Interviewer: The starting design is a 78-residue minibinder: MSKEEIILRIEILEIIIEAAKDKLEDAKEMYEDFAEDPEDEEDESDAEFFKRAIEYIKEFLEEAEAELKEAKKELKKQ

Its target is Mini-ribonuclease 3 from a Clostridiales bacterium: MNKTISKAEARNYSALQLAFIGDAVYNLVMRLHSLQEGKGLRAMHMRTTGRVNAVAQSKALKTLEGLLDEEELDIVRRGRNAHPRHQAPRSATTAQYCASTGFEALIGYHYLTGQTDRLRELFTYLQTHTGE

The predicted pose of the binder on its target:
């Protein structure tokens, strides 16, 4: 799971598999970012929860859409259209939940294929366009 | 390692362990969803993926919790 794979190999992963990996990556990045903000573990947990939930991820995807190329938009569409096995969380619409899966699939795809510079670019853009 | 470095290492380990525990529960739920009622070969592939993810996360947690225990022990020696 720590090695990079080719783009062709990554496309053989299901959208849900990509999203699972992307959720793990994004969650960890957000937790470590909150640690750098210098608050206690409880405050960090609350801030991370507010940044990684389906509503927040849906907004993040909307913020990024203008930057995404055709390859990236295809990955996002696959995630949005993945077979849902769970109902959306009570705090999110079905559309927001599907968008969050697309967002996570995009992150998982870039992580697996070693697109670290692209991930950094996207995370930096989110940081500067979500404020603080 | 200085005392400050040990404290930072403990904080990072606790973050990583908490995140991994959350992902372990997610992987278990995903596995159950695809393993109990597979509809096609893609569902079987997803079930296999999540089964392997559960195994990897469990091994990771064992190692990380051991590292956390050793770091806390080292802090007490300072």
């Amino acid at each position: 799971m720590n090695k990079t794979i080719s783009k062709a190999e990554a496309r053989n992963y299901s959208a849900l598999q990509l999203a699972f990996i992307g959720d793990a990556v994004y969650n960890l990045v957000m937790r470590l970012h909150s640690l750098q903000e210098g608050k206690g573990l409880r405050a960090m947990h609350m801030r991370t929860t507010g940044r990684v939930n389906a509503v927040a991820q849906s907004k993040a995807l909307k913020t990024l859409e203008g930057l995404l190329d055709e390859e990236e938009l295809d990955i996002v569409r696959r995630g949005r259209n993945a077979h849902p096995r769970h109902q959306a969380p009570r705090s999110a619409t079905t559309a927001q939940y599907c968008a969050s899966t697309g967002f996570e699939a995009l992150i998982g795809y870039h992580y697996l294929t070693g697109q670290t510079d692209r991930l950094r670019e996207l995370f930096t853009y989110l940081q500067t366009h979500t404020g603080e | 390692m200085s005392k400050e470095e040990i404290i930072l290492r403990i904080e990072i380990l606790e973050i990583i362990i908490e995140a991994a525990k959350d992902k372990l529960e997610d992987a278990k739920e995903m596995y159950e969803d695809f393993a109990e009622d597979p509809e096609d070969e893609e569902d079987e592939s997803d079930a296999e993926f999540f089964k392997r993810a559960i195994e990897y996360i469990k091994e990771f947690l064992e190692e990380a919790e051991a590292e956390l225990k050793e770091a806390k022990k080292e802090l007490k020696k300072q």

How does the binder sit?

Designer: Its first helix runs past target Leu35, Arg31 and Phe20 toward the loop carrying Arg85. Its second helix meets target Ser14, Gln17 and Phe20. All structures and outcomes here are computed predictions, with no assay behind them.

Interviewer: Is F34Y, in the first helix, likely to gain or lose affinity?

Designer: It is predicted to gain. Binder Tyr34 keeps phenylalanine's contacts with target Leu16 and Arg85 and adds a hydrogen bond to the Arg85 backbone. The hydroxyl probably helps anchor that loop. This becomes the parent sequence, on which new replacements are made.

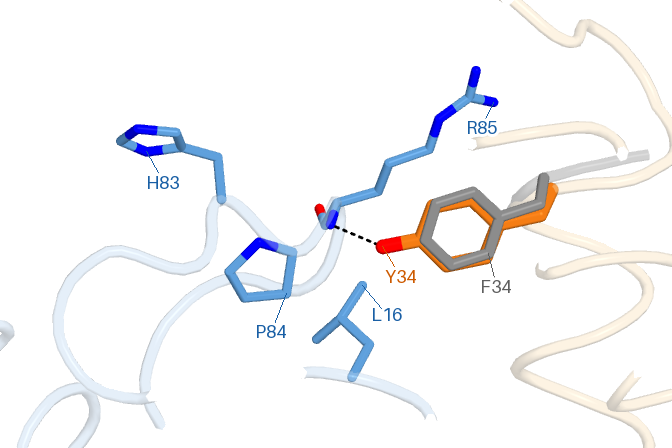
F34Y beside target Leu16, His83, Pro84 and Arg85, with the old side chain gray, the new orange and target residues blue. Dashes in these pictures mark polar contacts in a single prediction; the description keeps to bonds found in a majority of the models.

Interviewer: Do F50Y and Y56A, in the second helix, tighten or loosen the complex?

Designer: They loosen the modelled complex greatly. Binder residue 50 still rests against target Phe20, while residue 56 loses a faint contact with target Met1. Other contacts lapse, including binder Tyr34 against target Leu16. Either replacement could be responsible, and neither is kept.

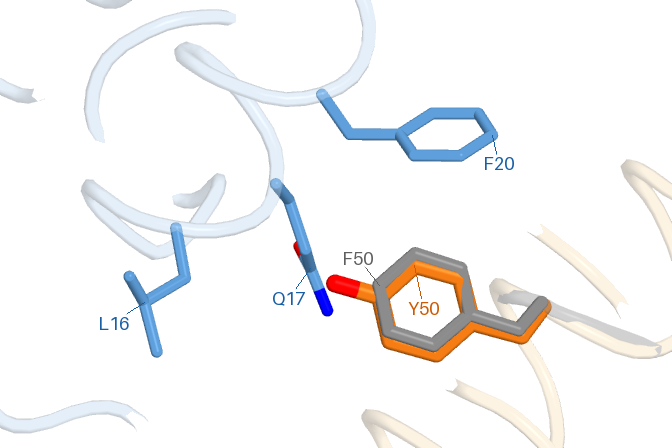
F50Y beside target Leu16, Gln17 and Phe20.

Interviewer: How does D46P, in the same helix, alter recognition?

Designer: Predicted recognition worsens sharply. Binder Asp46 hydrogen-bonds to target Ser14 and Gln17, whereas Pro46 only grazes target Ser91 and Thr94 in a different pose. Proline's side chain cannot make those bonds and may also distort the helix.

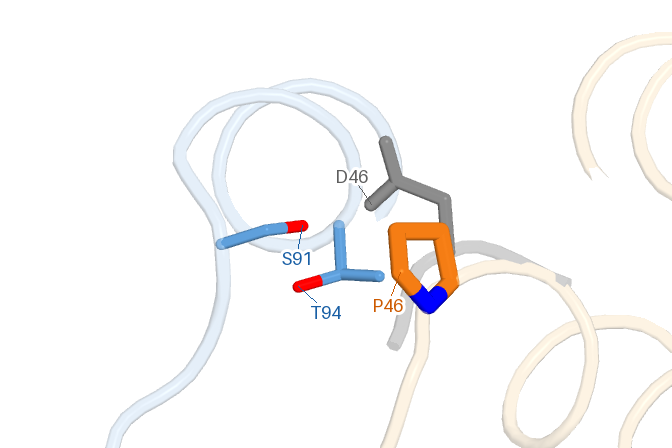
D46P near target Ser91 and Thr94, with the old binder laid onto the new pose.

Interviewer: Is a design with D22Y and K23R, in the first helix, predicted to bind more strongly?

Designer: No, far more weakly in the prediction. Binder Tyr22 gives up aspartate's salt bridge to target Arg31. Binder Arg23 keeps lysine's bridge to target Asp23 but leaves target Phe20. Either loss might matter.

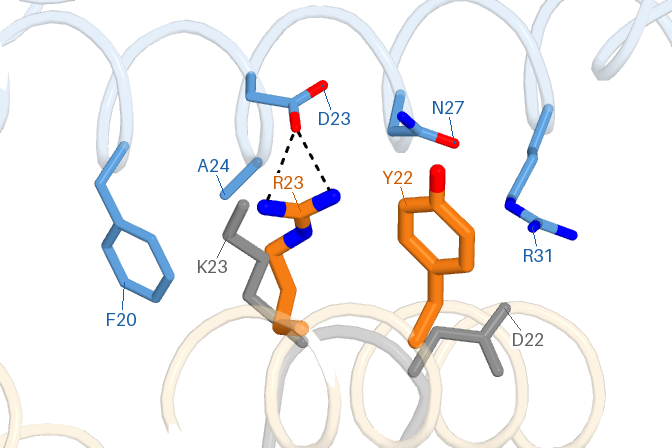
K23R and D22Y beside target Phe20, Asp23, Ala24, Asn27 and Arg31.

Interviewer: Would F49N, in the second helix, gain or lose affinity?

Designer: A large loss is expected. Binder Phe49 nestles among target Tyr13, Gln17, Phe20 and Ile21, and with asparagine the binder cannot be placed reliably. A small polar amide probably cannot cover this largely hydrophobic patch.

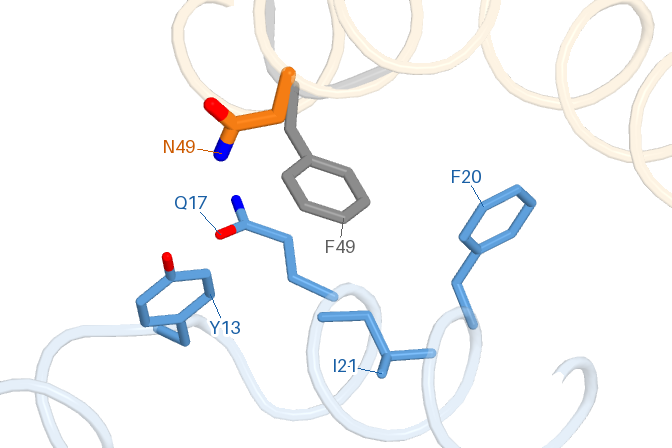
F49N laid onto the earlier pose, beside target Tyr13, Gln17, Phe20 and Ile21.

Interviewer: Does A53M, a turn further along, tighten or loosen things?

Designer: Neither; the modelled complex is about as tight. Methionine touches target Phe20 as alanine does, so the extra length seems to add little. The parent sequence keeps Ala53.

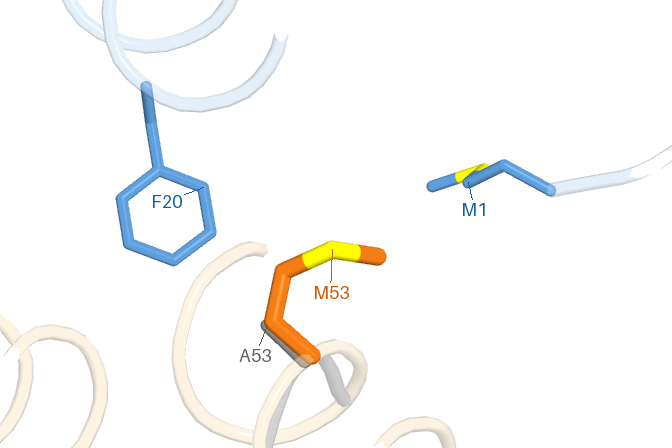
A53M beside target Met1 and Phe20.

Interviewer: How do I15L, in the first helix, and E39P, in the loop, affect recognition?

Designer: It is predicted to be far worse. Binder Ile15 lies against target Arg31, Leu32, Leu35 and Met44, while binder Glu39 skims target Arg85. The variant has no dependable placement. Altered side-chain shape or a stiffer loop could be the cause, but this design cannot separate them.

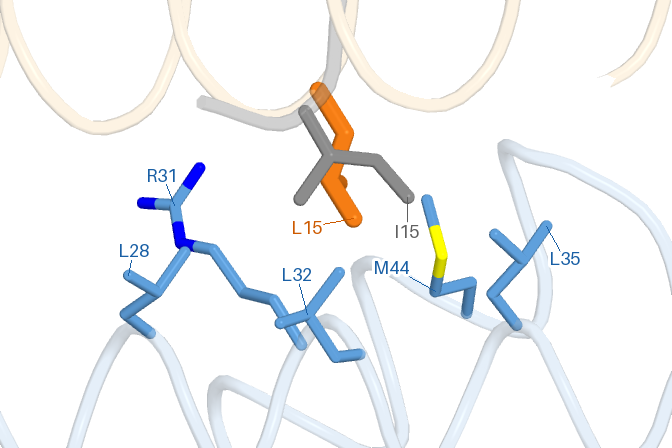
I15L laid onto the earlier pose, beside target Leu28, Arg31, Leu32, Leu35 and Met44.

Interviewer: Is A19N, in the first helix, predicted to strengthen binding?

Designer: No, predicted binding is comparable. Binder Asn19 retains alanine's contact with target Arg31, reaches target Leu28 and hydrogen-bonds to the target Ala24 backbone. Losses elsewhere, including binder Ala53 against target Phe20, may offset that. The parent sequence stays.

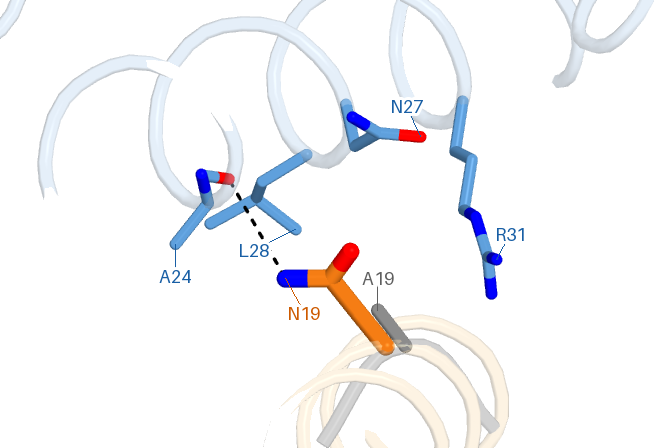
A19N beside target Ala24, Asn27, Leu28 and Arg31.

Interviewer: Are I12L and E42L, one in each helix, likely to raise or lower affinity?

Designer: They lower predicted affinity. Binder residue 12 brushes target Leu35 before and after, now also Leu32, and binder residue 42 stays marginally against target Ser14. These light contacts don't explain the decline.

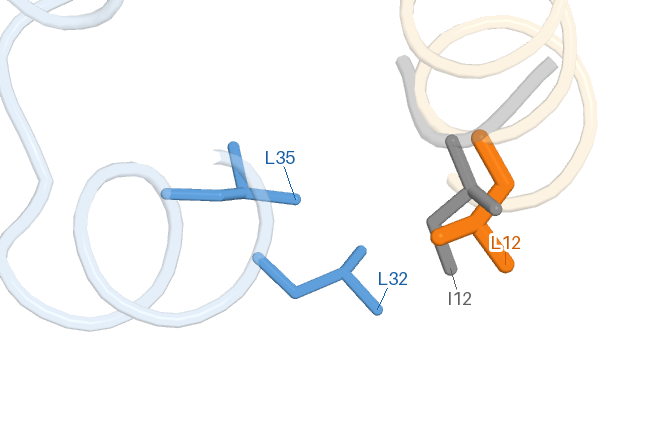
I12L beside target Leu32 and Leu35.

Interviewer: Does A19N combined with D46N tighten or loosen the complex?

Designer: It tightens the modelled complex. Binder Asn19 again bonds to the target Ala24 backbone, and binder Asn46 keeps aspartate's hydrogen bonds to target Ser14 and Gln17. Neighbouring binder Ser45 adds a backbone hydrogen bond to that glutamine.

Since A19N alone changes little, D46N seems to make the difference, by itself or in partnership. A neutral amide may suit these uncharged partners because it sheds water more cheaply than a carboxylate. Both replacements join the parent sequence.

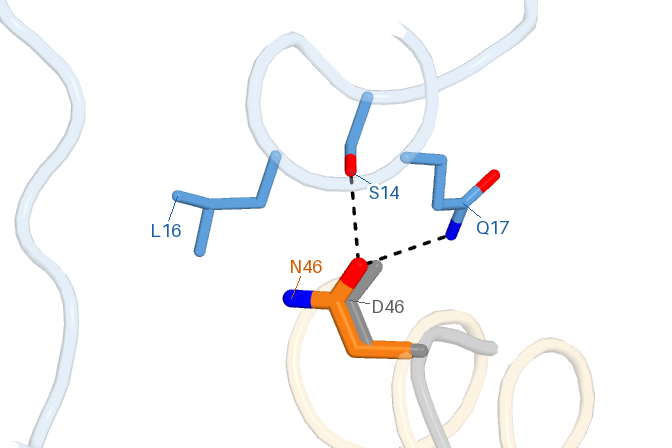
D46N beside target Ser14, Leu16 and Gln17.

Interviewer: How do I16T, in the first helix, and P38L, in the loop, alter recognition?

Designer: It worsens in the prediction. Binder residue 16 still grazes target Leu28, while residue 38 loses its slight touch on target Arg85. Binder Ser45 also loses its backbone bond to target Gln17. A changed loop shape or a less stable helix might be responsible.

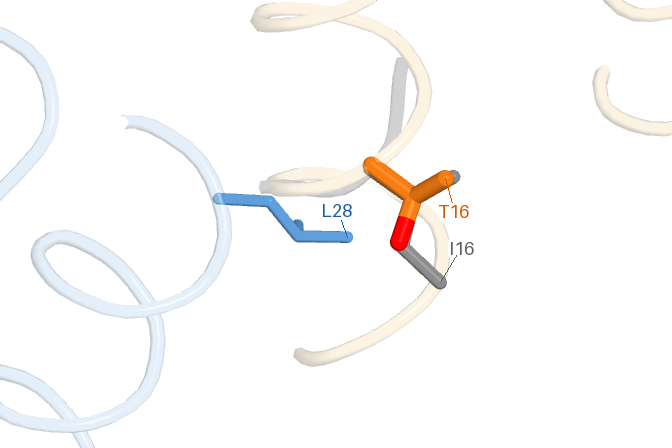
I16T beside target Leu28.

Interviewer: Should L8Y, early in the first helix, bind more strongly?

Designer: No, computed binding is similar. Binder Leu8 has no consistent target contact, and tyrosine only just reaches target Leu35, probably too peripheral to help. It isn't kept.

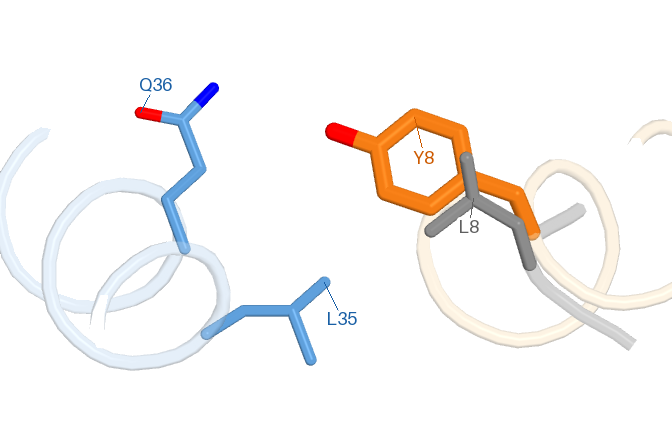
L8Y beside target Leu35 and Gln36.

Interviewer: Would E55K, in the second helix, gain or lose affinity?

Designer: Likely neither; predicted affinity holds. Neither side chain engages the target steadily, which may be why reversing the charge is tolerated. The parent sequence keeps Glu55.

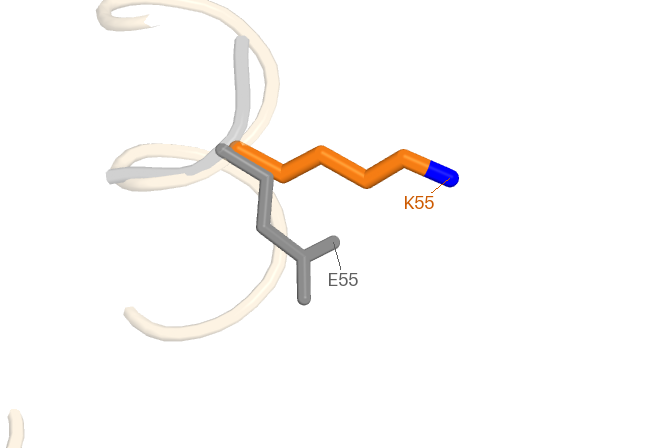
E55K, with no target residue close enough to be drawn.

Interviewer: Do D22E and A53M together tighten or loosen the complex?

Designer: Modelled binding is essentially unchanged. Binder Glu22 preserves aspartate's salt bridge to target Arg31, and binder residue 53 still meets target Phe20. Both positions seem to tolerate extra length, but neither replacement is carried forward.

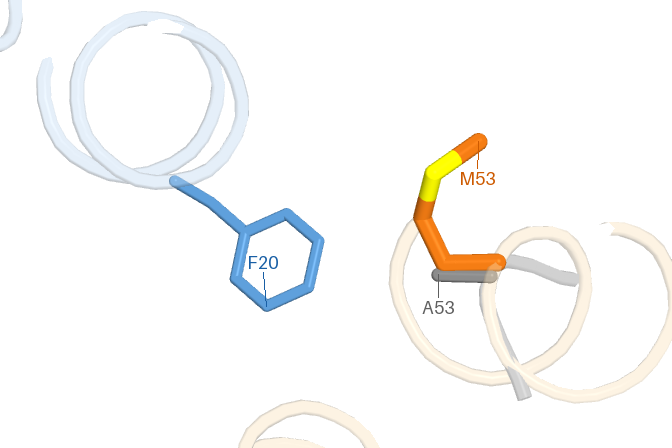
A53M beside target Phe20.

Interviewer: How does E39R, in the loop, alter recognition?

Designer: Predicted recognition stays about the same. Binder Glu39 hardly reaches target Arg85, while arginine lies against it, bringing positive charges together. Added contact and repulsion may cancel. Glutamate stays.

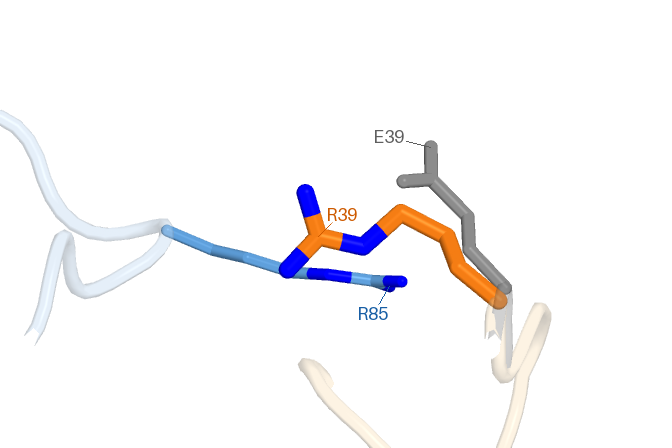
E39R beside target Arg85.

Interviewer: Is a design with A27S and Y34L, in the first helix, predicted to bind more strongly?

Designer: No, predicted binding is much weaker. Binder Ser27 only brushes target Phe20, where alanine sits snugly. Binder Leu34 meets target Pro84 instead of Leu16 and Arg85, losing the backbone hydrogen bond. The pose shifts, taking binder Ile15 off target Arg31, Leu32 and Leu35. Either replacement could contribute, and neither is kept.

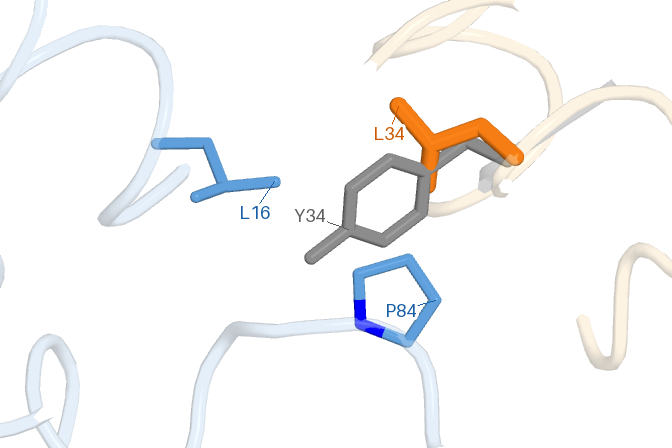
Y34L near target Leu16 and Pro84, with the old binder laid onto the new pose.

Interviewer: Which design comes out best overall?

Designer: The one carrying A19N, F34Y and D46N. It is predicted to bind far better than the start, with a confidently modelled interface: MSKEEIILRIEILEIIIENAKDKLEDAKEMYEDYAEDPEDEEDESNAEFFKRAIEYIKEFLEEAEAELKEAKKELKKQ

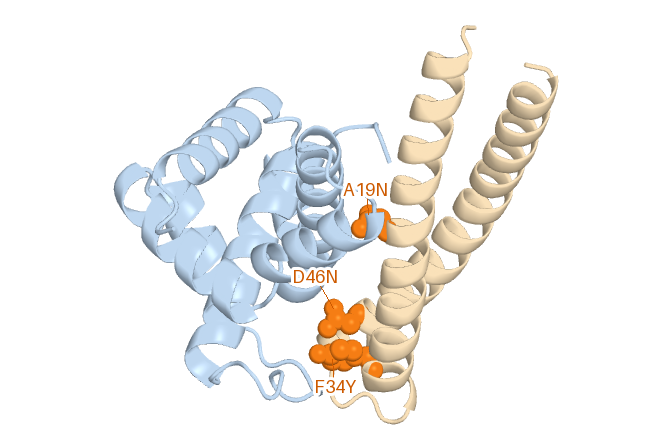
The whole final complex, with the target pale blue, the binder pale orange and the A19N, F34Y and D46N side chains as orange spheres.

Interviewer: What does this target want from a binder?

Designer: The predictions favor hydrophobic cover around target Phe20, with an aromatic ring at binder position 49 supported by Ala27, Phe50 and Ala53. They favor tyrosine at binder 34, bonding to the target Arg85 backbone, and a hydrogen-bonding side chain at binder 46 for target Ser14 and Gln17, best seen as asparagine alongside binder Asn19.

The better designs also retain binder Ile15 against target Leu32, Leu35 and Met44, an acid at binder 22 for target Arg31, and binder Lys23 opposite target Asp23, though that evidence comes from paired replacements.

On the binder, the predictions argue against proline at 46 and a small polar residue at 49. Extra bulk at 8 or 53, or reversed charge at 39 or 55, brings no expected gain.